# Nanobody design against a DUF2185 domain-containing protein

The target, a DUF2185 domain-containing protein from Planctomycetota: MPPPETGEDWPFEDPRNVATISLRRIVFSGRPVLYVEHDDEDGTWVMLDDEPMTEKDACVVALEEMVVRDPTLIELADLPCGWEARRDFVGGPWRRAKCAM

The starting nanobody: QVQLQESGGGLVQAGDSLRLSCAASGRTFILRVMGWFRQAPGKEREFVAGIRRRSTSTHYADFVKGRFTISRDNVKNTVYLQMNSLKPEDTAVYYCAARITSSRDWSAESFHYWGQGTQVTVSS

Predicted structure:
Amino acid sequence: MPPPETGEDWPFEDPRNVATISLRRIVFSGRPVLYVEHDDEDGTWVMLDDEPMTEKDACVVALEEMVVRDPTLIELADLPCGWEARRDFVGGPWRRAKCAM
Amino acid sequence: QVQLQESGGGLVQAGDSLRLSCAASGRTFILRVMGWFRQAPGKEREFVAGIRRRSTSTHYADFVKGRFTISRDNVKNTVYLQMNSLKPEDTAVYYCAARITSSRDWSAESFHYWGQGTQVTVSS
């Protein structure tokens, strides 16, 4: 396993290994990341597609693992905590909005 | 992977208080929001209250009007609904629900995990 790259190659303020909640079908079966959320309580990332999930779909990976799979995610390195982003397809423009309860 | 179990329902008289509990088990660290919905016979399930993983962020449906309080115990992975000044109109099955997103959508469709429900009946 190669070591994580050093900080100047990593555009996120978060460490490479910060927890990212995603879906098994994204991680293992190639579904696209179309929704991203950067949690304002603990800095966790959530990365989903556009289809409903079942309880078995959720998985946790390092943020770096998602970026390796989809380098376009670096466009969101400056997404503030408490914000979400959506796009219609991989490579398309991100539409950002503030998450609030 | 996540299971939610409600408890604390029952039959009470108008004006009484009741406390509902929802214990979460399994991979609970993925949950961003937990909350309560209710459903009376012949009606659609409606949002009651929600709480983010940290207890300082709560949201309530308008009909609550300060009578209900949502809280949680992070050690026990349990969320509570304290219901005061109960009215017959509060009679319903109360469901605990949880989701992995922090979005502003409080519809039932935005919640990914559900408990089995606990009956609350308020008599005159």

The site combines an acidic loop (target Asp39, Asp40, Glu41 and Asp42), a hydrophobic patch (Ile21, Val46, Leu48, Met53) and Met101 at the end of the chain. Initially, binder Arg32 in CDR1 and Arg52, Arg53 and Arg54 in CDR2 face the loop, while Ile100 in CDR3 rests on the patch. Numbering is sequential along each chain and follows no antibody scheme.

All structures and binding effects here are predicted; none has been measured. Each candidate is built on the running best and compared with it. Substitutions always refer to the binder.

## Arg32Val, Arg52Asn, Ser103Asn

This candidate is a far poorer predicted binder and is dropped. Binder Arg32 had formed a salt bridge with target Asp42, and binder Arg52 with Asp39, Asp40 and Glu41, whereas binder Ser103 only grazed the surface. No reliable pose emerges, plausibly because neutral side chains cannot pair with the loop's charges.

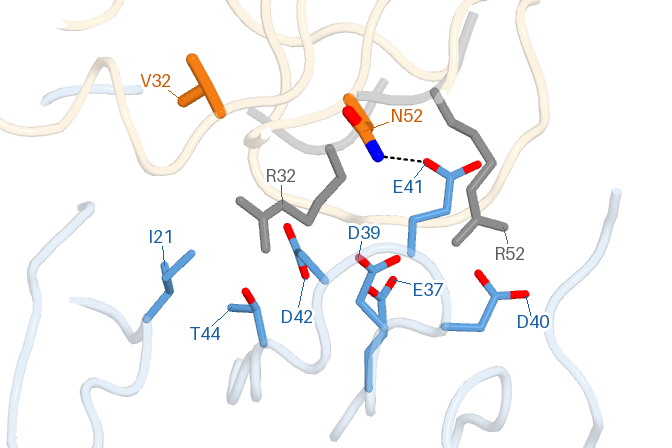
Arg52Asn and Arg32Val near target Asp39 to Asp42, with old side chains gray, new ones orange and target residues blue. Here and below, any dashes link polar atoms that lie close in one sampled model; the description keeps to bonds found in a majority of the models.

## Arg27Glu, Gly50Asn, Thr58Tyr

Predicted binding is essentially unchanged, so the starting design stays. Binder Glu27 loses the arginine's hydrogen bond to the target Ala58 backbone. Binder Asn50 brushes target Met101, while binder Tyr58 leaves it. Binder Phe29 picks up target Ala19. That a charge reversal is tolerated suggests position 27 is peripheral.

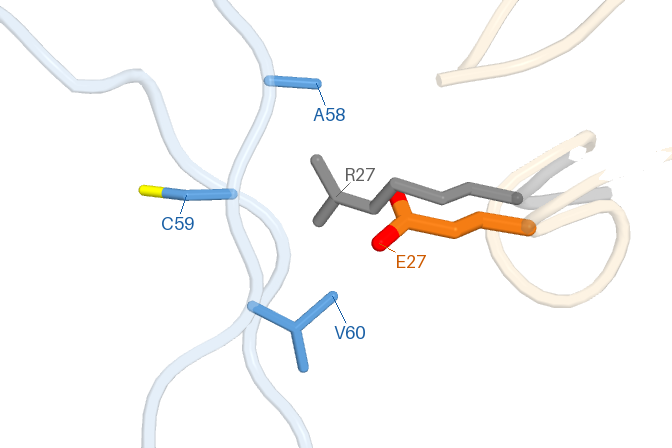
Arg27Glu beside target Ala58, Cys59 and Val60.

## Arg52Lys, Arg53Met, Arg104Thr

The set is predicted to be damaging and is discarded. Binder Lys52 keeps a salt bridge only to target Asp40, and methionine at binder position 53 cannot replace the bridge to target Asp42. Binder Thr104 adds packing against target Met101. Weaker pairing with the acidic loop is a likely cause.

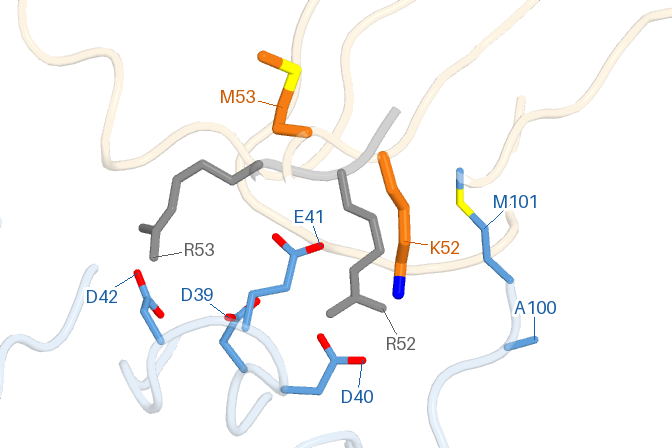
Arg52Lys and Arg53Met near target Asp39 to Asp42 and Met101.

## Arg53Phe, Arg54Phe, Tyr113Phe

A large predicted loss rules this candidate out. The binder's arginines had engaged target Asp42 and Glu41, and its Tyr113 lay against target Glu55; now the complex cannot be modelled with confidence. Nonpolar rings may be poor partners for these acidic residues, though the three effects cannot be separated.

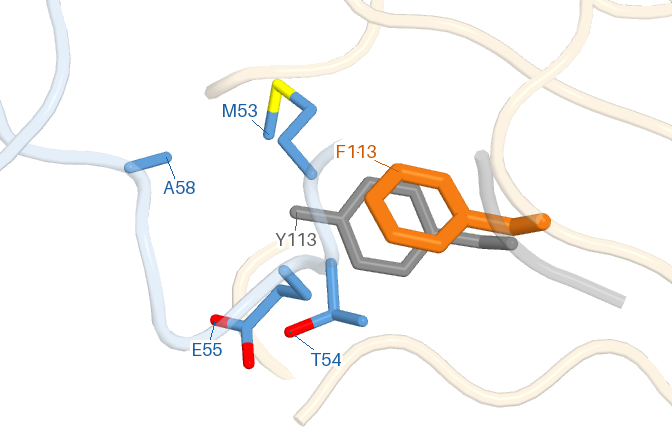
Tyr113Phe near target Met53, Thr54 and Glu55.

## Val33Ile, Arg52Lys, Thr58Ser

Predicted binding is improved, and this becomes the running best. Neither side chain at binder position 33 makes lasting contact, and binder Ser58 gives up a faint touch on target Met101. Binder Lys52 bridges to target Asp40 and lies against Glu41, forming fewer salt bridges than arginine did. The contacts do not explain the gain, but lysine is evidently workable here with binder Arg53 retained.

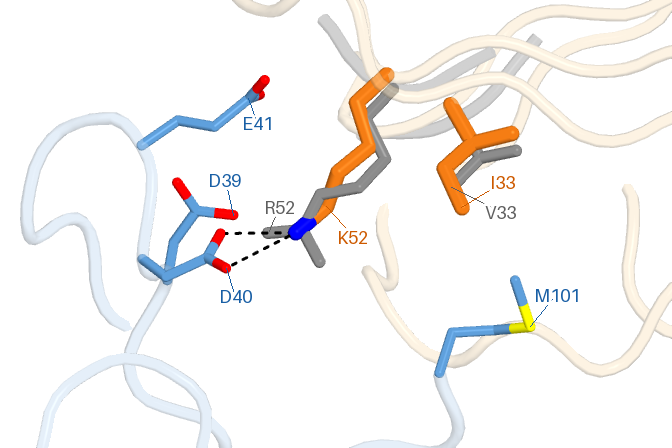
Arg52Lys and Val33Ile near target Asp39, Asp40, Glu41 and Met101.

## Ser57Arg, Thr101Ser, His112Ala

Together these give a predicted gain and are carried forward. Binder position 57, previously out of contact, now forms salt bridges with target Asp40 and Glu41 and leans on Met101. Binder Ser101, like the threonine, sits lightly near target Tyr35 and Glu37. Binder Ala112 keeps target Met53 and adds Thr54, and binder Lys52 reaches target Asp39 and the Met101 backbone. Extra positive charge beside the loop probably contributes.

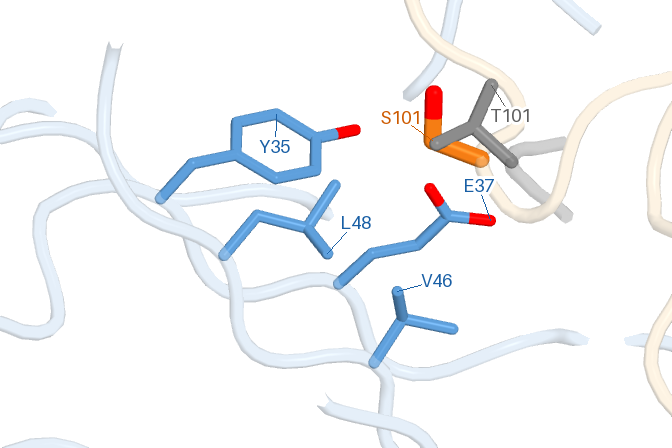
Thr101Ser near target Tyr35, Glu37, Val46 and Leu48.

## Phe29Leu, Lys52Arg, Arg53Asn

The candidate is inferior by the score and is set aside. Arginine at binder position 52 reproduces the lysine's contacts, so suspicion falls elsewhere. Binder Leu29 loses the ring's contact with target Val60, binder Asn53 loses the bridge to target Asp42, and neighbouring Arg54 releases target Glu41. Binder Arg53 may help seat this stretch of CDR2.

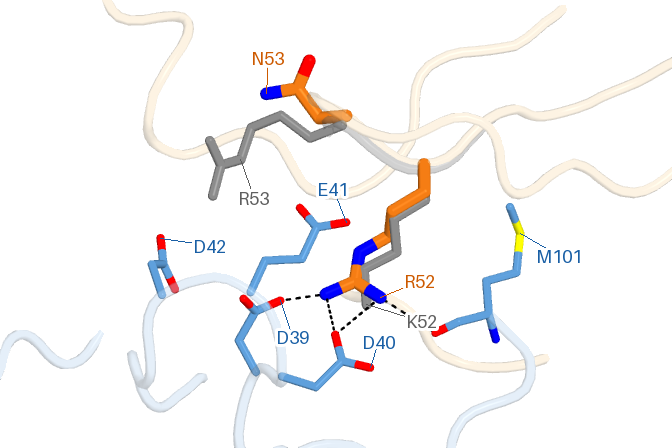
Lys52Arg and Arg53Asn facing target Asp39 to Asp42.

## Arg99Lys, Ile100Leu, Trp106Tyr

This is a better predicted binder and takes over as the running best. Binder position 99 stays off the target, and binder Tyr106 covers target Met101 as tryptophan did. Binder Leu100 keeps target Ile21 and Met53 while trading Leu48 for Ala58. New backbone hydrogen bonds join binder Glu109 to target Met53 and binder Ala112 to target Glu55, although binder Lys52 loses its bond to target Met101. CDR3 may now fit more closely.

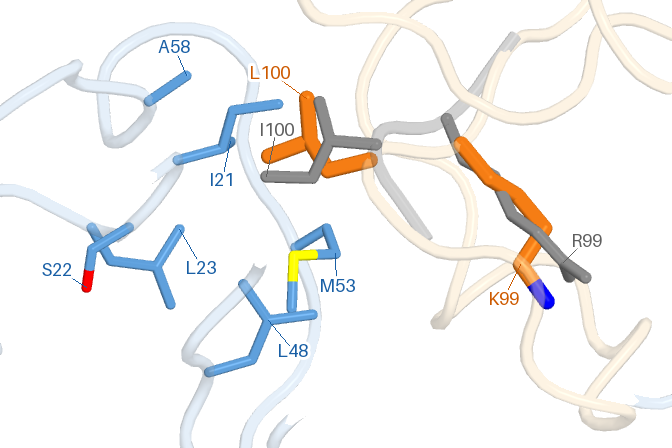
Ile100Leu and Arg99Lys near target Ile21, Leu48, Met53 and Ala58.

## Phe29Leu, Arg32Gln, Gly50Asn

Predicted binding is sharply reduced, and the running best stands. Binder Gln32 still touches target Val46 but lacks the arginine's salt bridges to Asp39 and Asp42. Binder Leu29 again loses target Val60, and binder Asn50 meets target Met101 as binder Tyr106 leaves it. Since Gly50Asn was tolerated earlier, the lost charge is a leading suspect, with Leu29 possibly contributing.

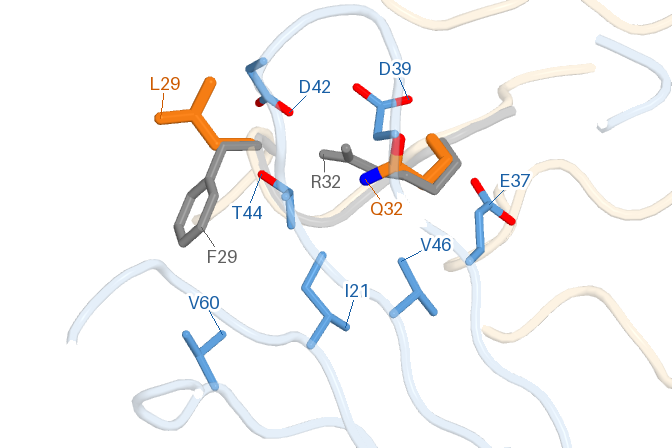
Arg32Gln and Phe29Leu near target Asp39, Asp42, Val46 and Val60.

## Arg54Leu, Ser110Ala

The pair is predicted to be tolerated, without displacing the running best. Binder Leu54 preserves both the packing and the backbone hydrogen bond with target Glu41, neither of which requires a charge. Binder Ala110 skims target Met53 just as serine did.

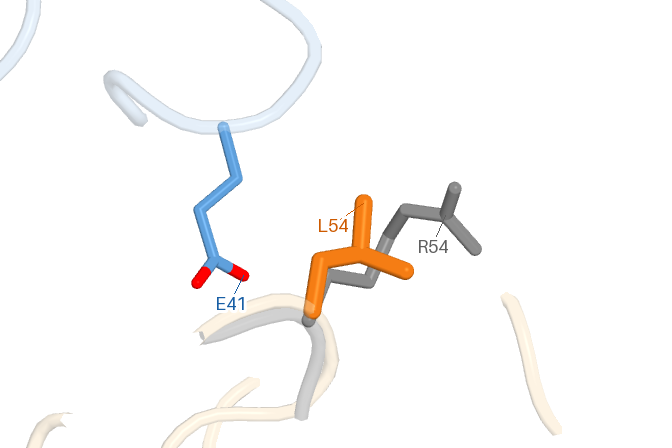
Arg54Leu beside target Glu41.

## Ser55Tyr, Ser58Phe, Trp106's replacement Tyr106Ile

The outcome is a predicted loss, so none is kept. Binder Tyr55 forfeits the serine's hydrogen bonds to target Glu41, and binder Arg57 loses its bridge to that residue, although binder Arg53 and Arg54 gain bonds there. Binder Phe58 remains marginal, and binder Ile106 no longer reaches target Met101. Bulk at 55 or the missing ring at 106 could be responsible.

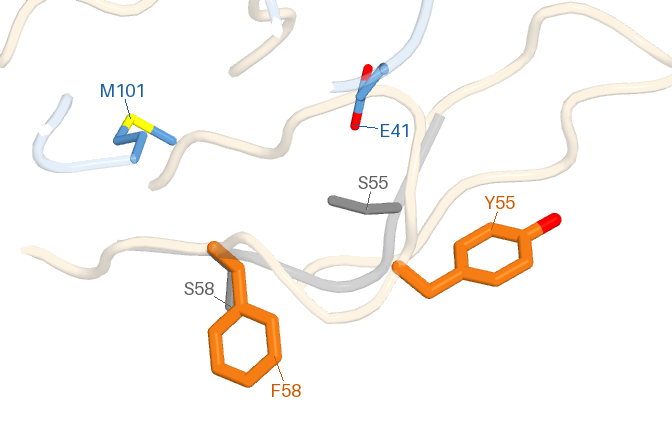
Ser55Tyr and Ser58Phe near target Glu41 and Met101.

## Arg104Ala, Glu109Gly

This candidate is superior by the score and becomes the running best. Binder position 104 has only glancing contacts before and after. Binder Gly109 gives up packing against target Pro52 but keeps the backbone bond to Met53. Binder Lys52 regains the target Met101 backbone, while binder Phe29 leaves target Val60 and binder Tyr113 loses a bond to the target Glu55 backbone. These contacts offer no clear explanation; removing a carboxylate near an acidic target may help.

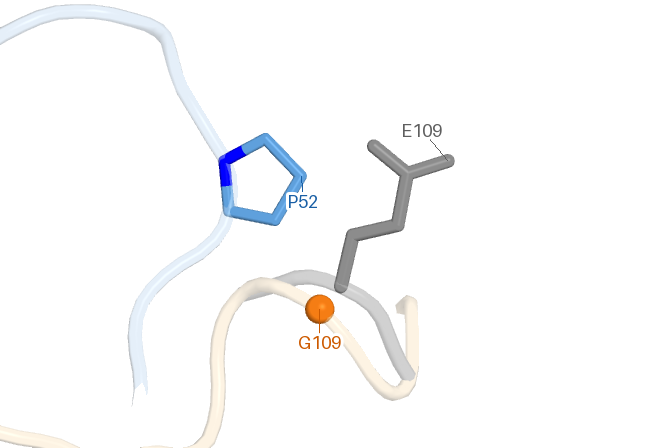
Glu109Gly beside target Pro52.

## Ile30Val, Ser55Ala, Ala112Pro

The predicted effect is neutral, and the substitutions are not adopted. The shorter binder Val30 loosens its hold on target Ile21, but binder Phe29 moves onto Ala19, Ile21 and Thr44, perhaps compensating. Binder Ala55 loses a backbone bond to target Glu41. Binder Pro112 retains the packing against target Met53 and Thr54 and the backbone bond to Glu55.

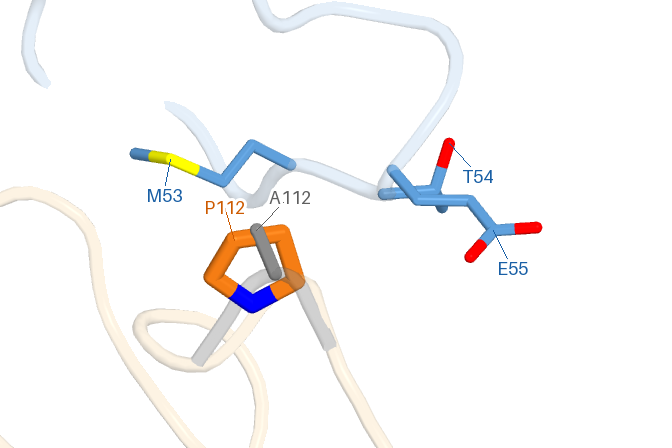
Ala112Pro beside target Met53, Thr54 and Glu55.

## Ile33Pro, Leu100Met, Tyr113Phe

The combination is predicted to be severely damaging and is dropped. Binder Pro33 loses the isoleucine's contact with target Met101, binder Met100 loses target Met53, and binder Phe113 still lies against target Glu55. Binder Lys52 also loses its bridges to target Asp39 and Asp40, while binder Arg53 and Arg54 pair with Glu41. Proline may distort the base of CDR1, though Tyr113Phe has now accompanied a large loss twice.

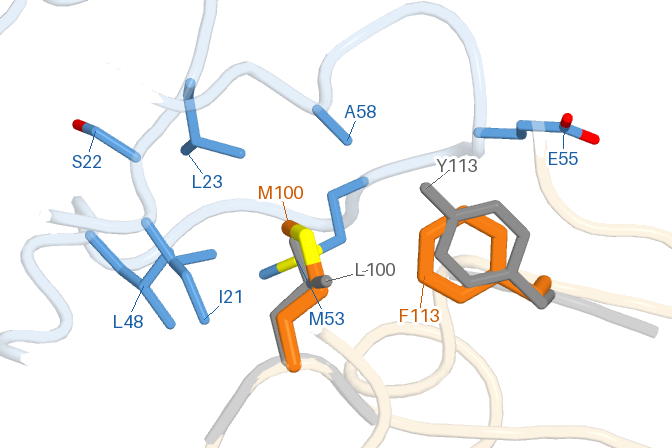
Leu100Met and Tyr113Phe near target Ile21, Met53, Glu55 and Ala58.

## Met34Ile, Arg54Leu, Thr56Asp

Predicted binding hardly moves, leaving the running best in place. Binder positions 34 and 56 have no persistent contacts before or after, and binder Leu54 again preserves the interactions with target Glu41. Binder Lys52 loses its bridge to target Asp40, perhaps offset by new packing elsewhere.

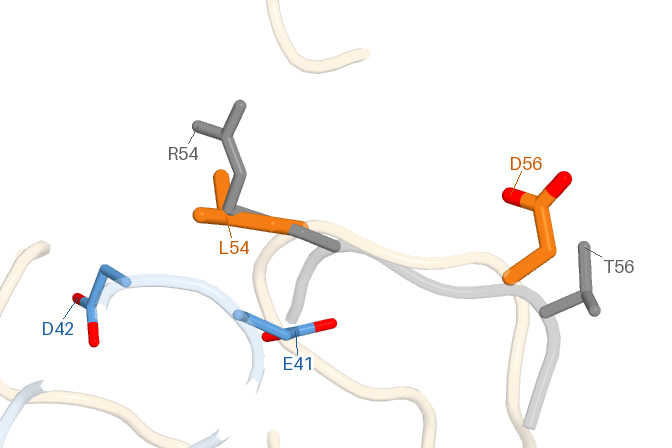
Arg54Leu and Thr56Asp near target Glu41 and Asp42.

## Arg32Val, Ile51Phe, His59Met

This is a much poorer predicted binder and is not kept. Binder Val32 merely brushes target Asp39, losing the bridges to Asp39 and Asp42 and the packing against Val46. Binder Phe51 loses a faint contact with target Met101, while binder Met59 gains a firmer one. Every replacement of Arg32 has accompanied a large predicted loss, which points to its importance, although it is never changed alone.

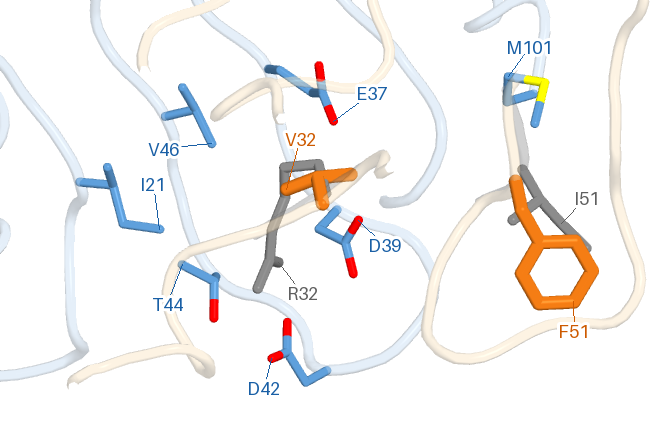
Arg32Val and Ile51Phe near target Asp39, Asp42, Val46 and Met101.

## The final design

The overall best is the Arg104Ala, Glu109Gly candidate, which also carries Val33Ile, Arg52Lys, Ser57Arg, Thr58Ser, Arg99Lys, Ile100Leu, Thr101Ser, Trp106Tyr and His112Ala. It is a far better predicted binder than the start, with a confidently modelled interface.

Its sequence: QVQLQESGGGLVQAGDSLRLSCAASGRTFILRIMGWFRQAPGKEREFVAGIKRRSTRSHYADFVKGRFTISRDNVKNTVYLQMNSLKPEDTAVYYCAAKLSSSADYSAGSFAYWGQGTQVTVSS

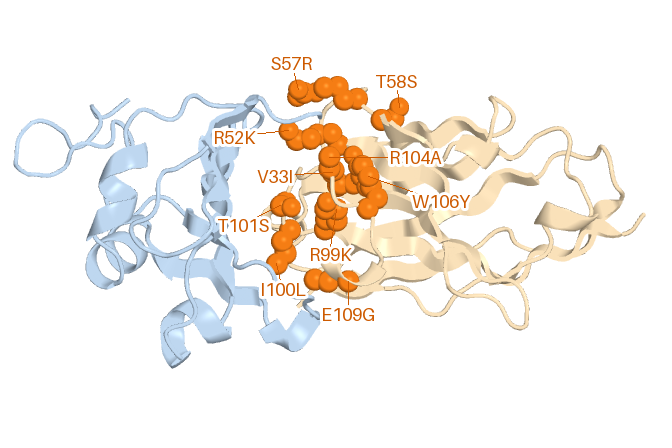
The final complex, with the target pale blue, the binder pale orange and side chains that differ from the start as orange spheres.

## What this target wants from a binder

The predictions favor long, positive side chains around the target's Asp39 to Asp42 loop: binder Arg32, Lys52, Arg53 and Arg57. Position 54 also accepts leucine, apparently because it works through packing and its backbone.

On the hydrophobic patch they favor a branched aliphatic residue, with binder Leu100 against target Ile21, Met53 and Ala58, supported by binder Ile30. Binder Ser102 hydrogen-bonds to target Glu37, and binder Ile33 meets target Met101. Compact residues at binder positions 109 and 112 suit the backbone pairing with target Met53 and Glu55.

The predictions argue most consistently against neutral residues at binder positions 32 and 53. Leu29, Pro33, Asn52, Tyr55, Met100, Ile106 and Phe113 in the binder also warrant caution, though each appears only alongside other substitutions.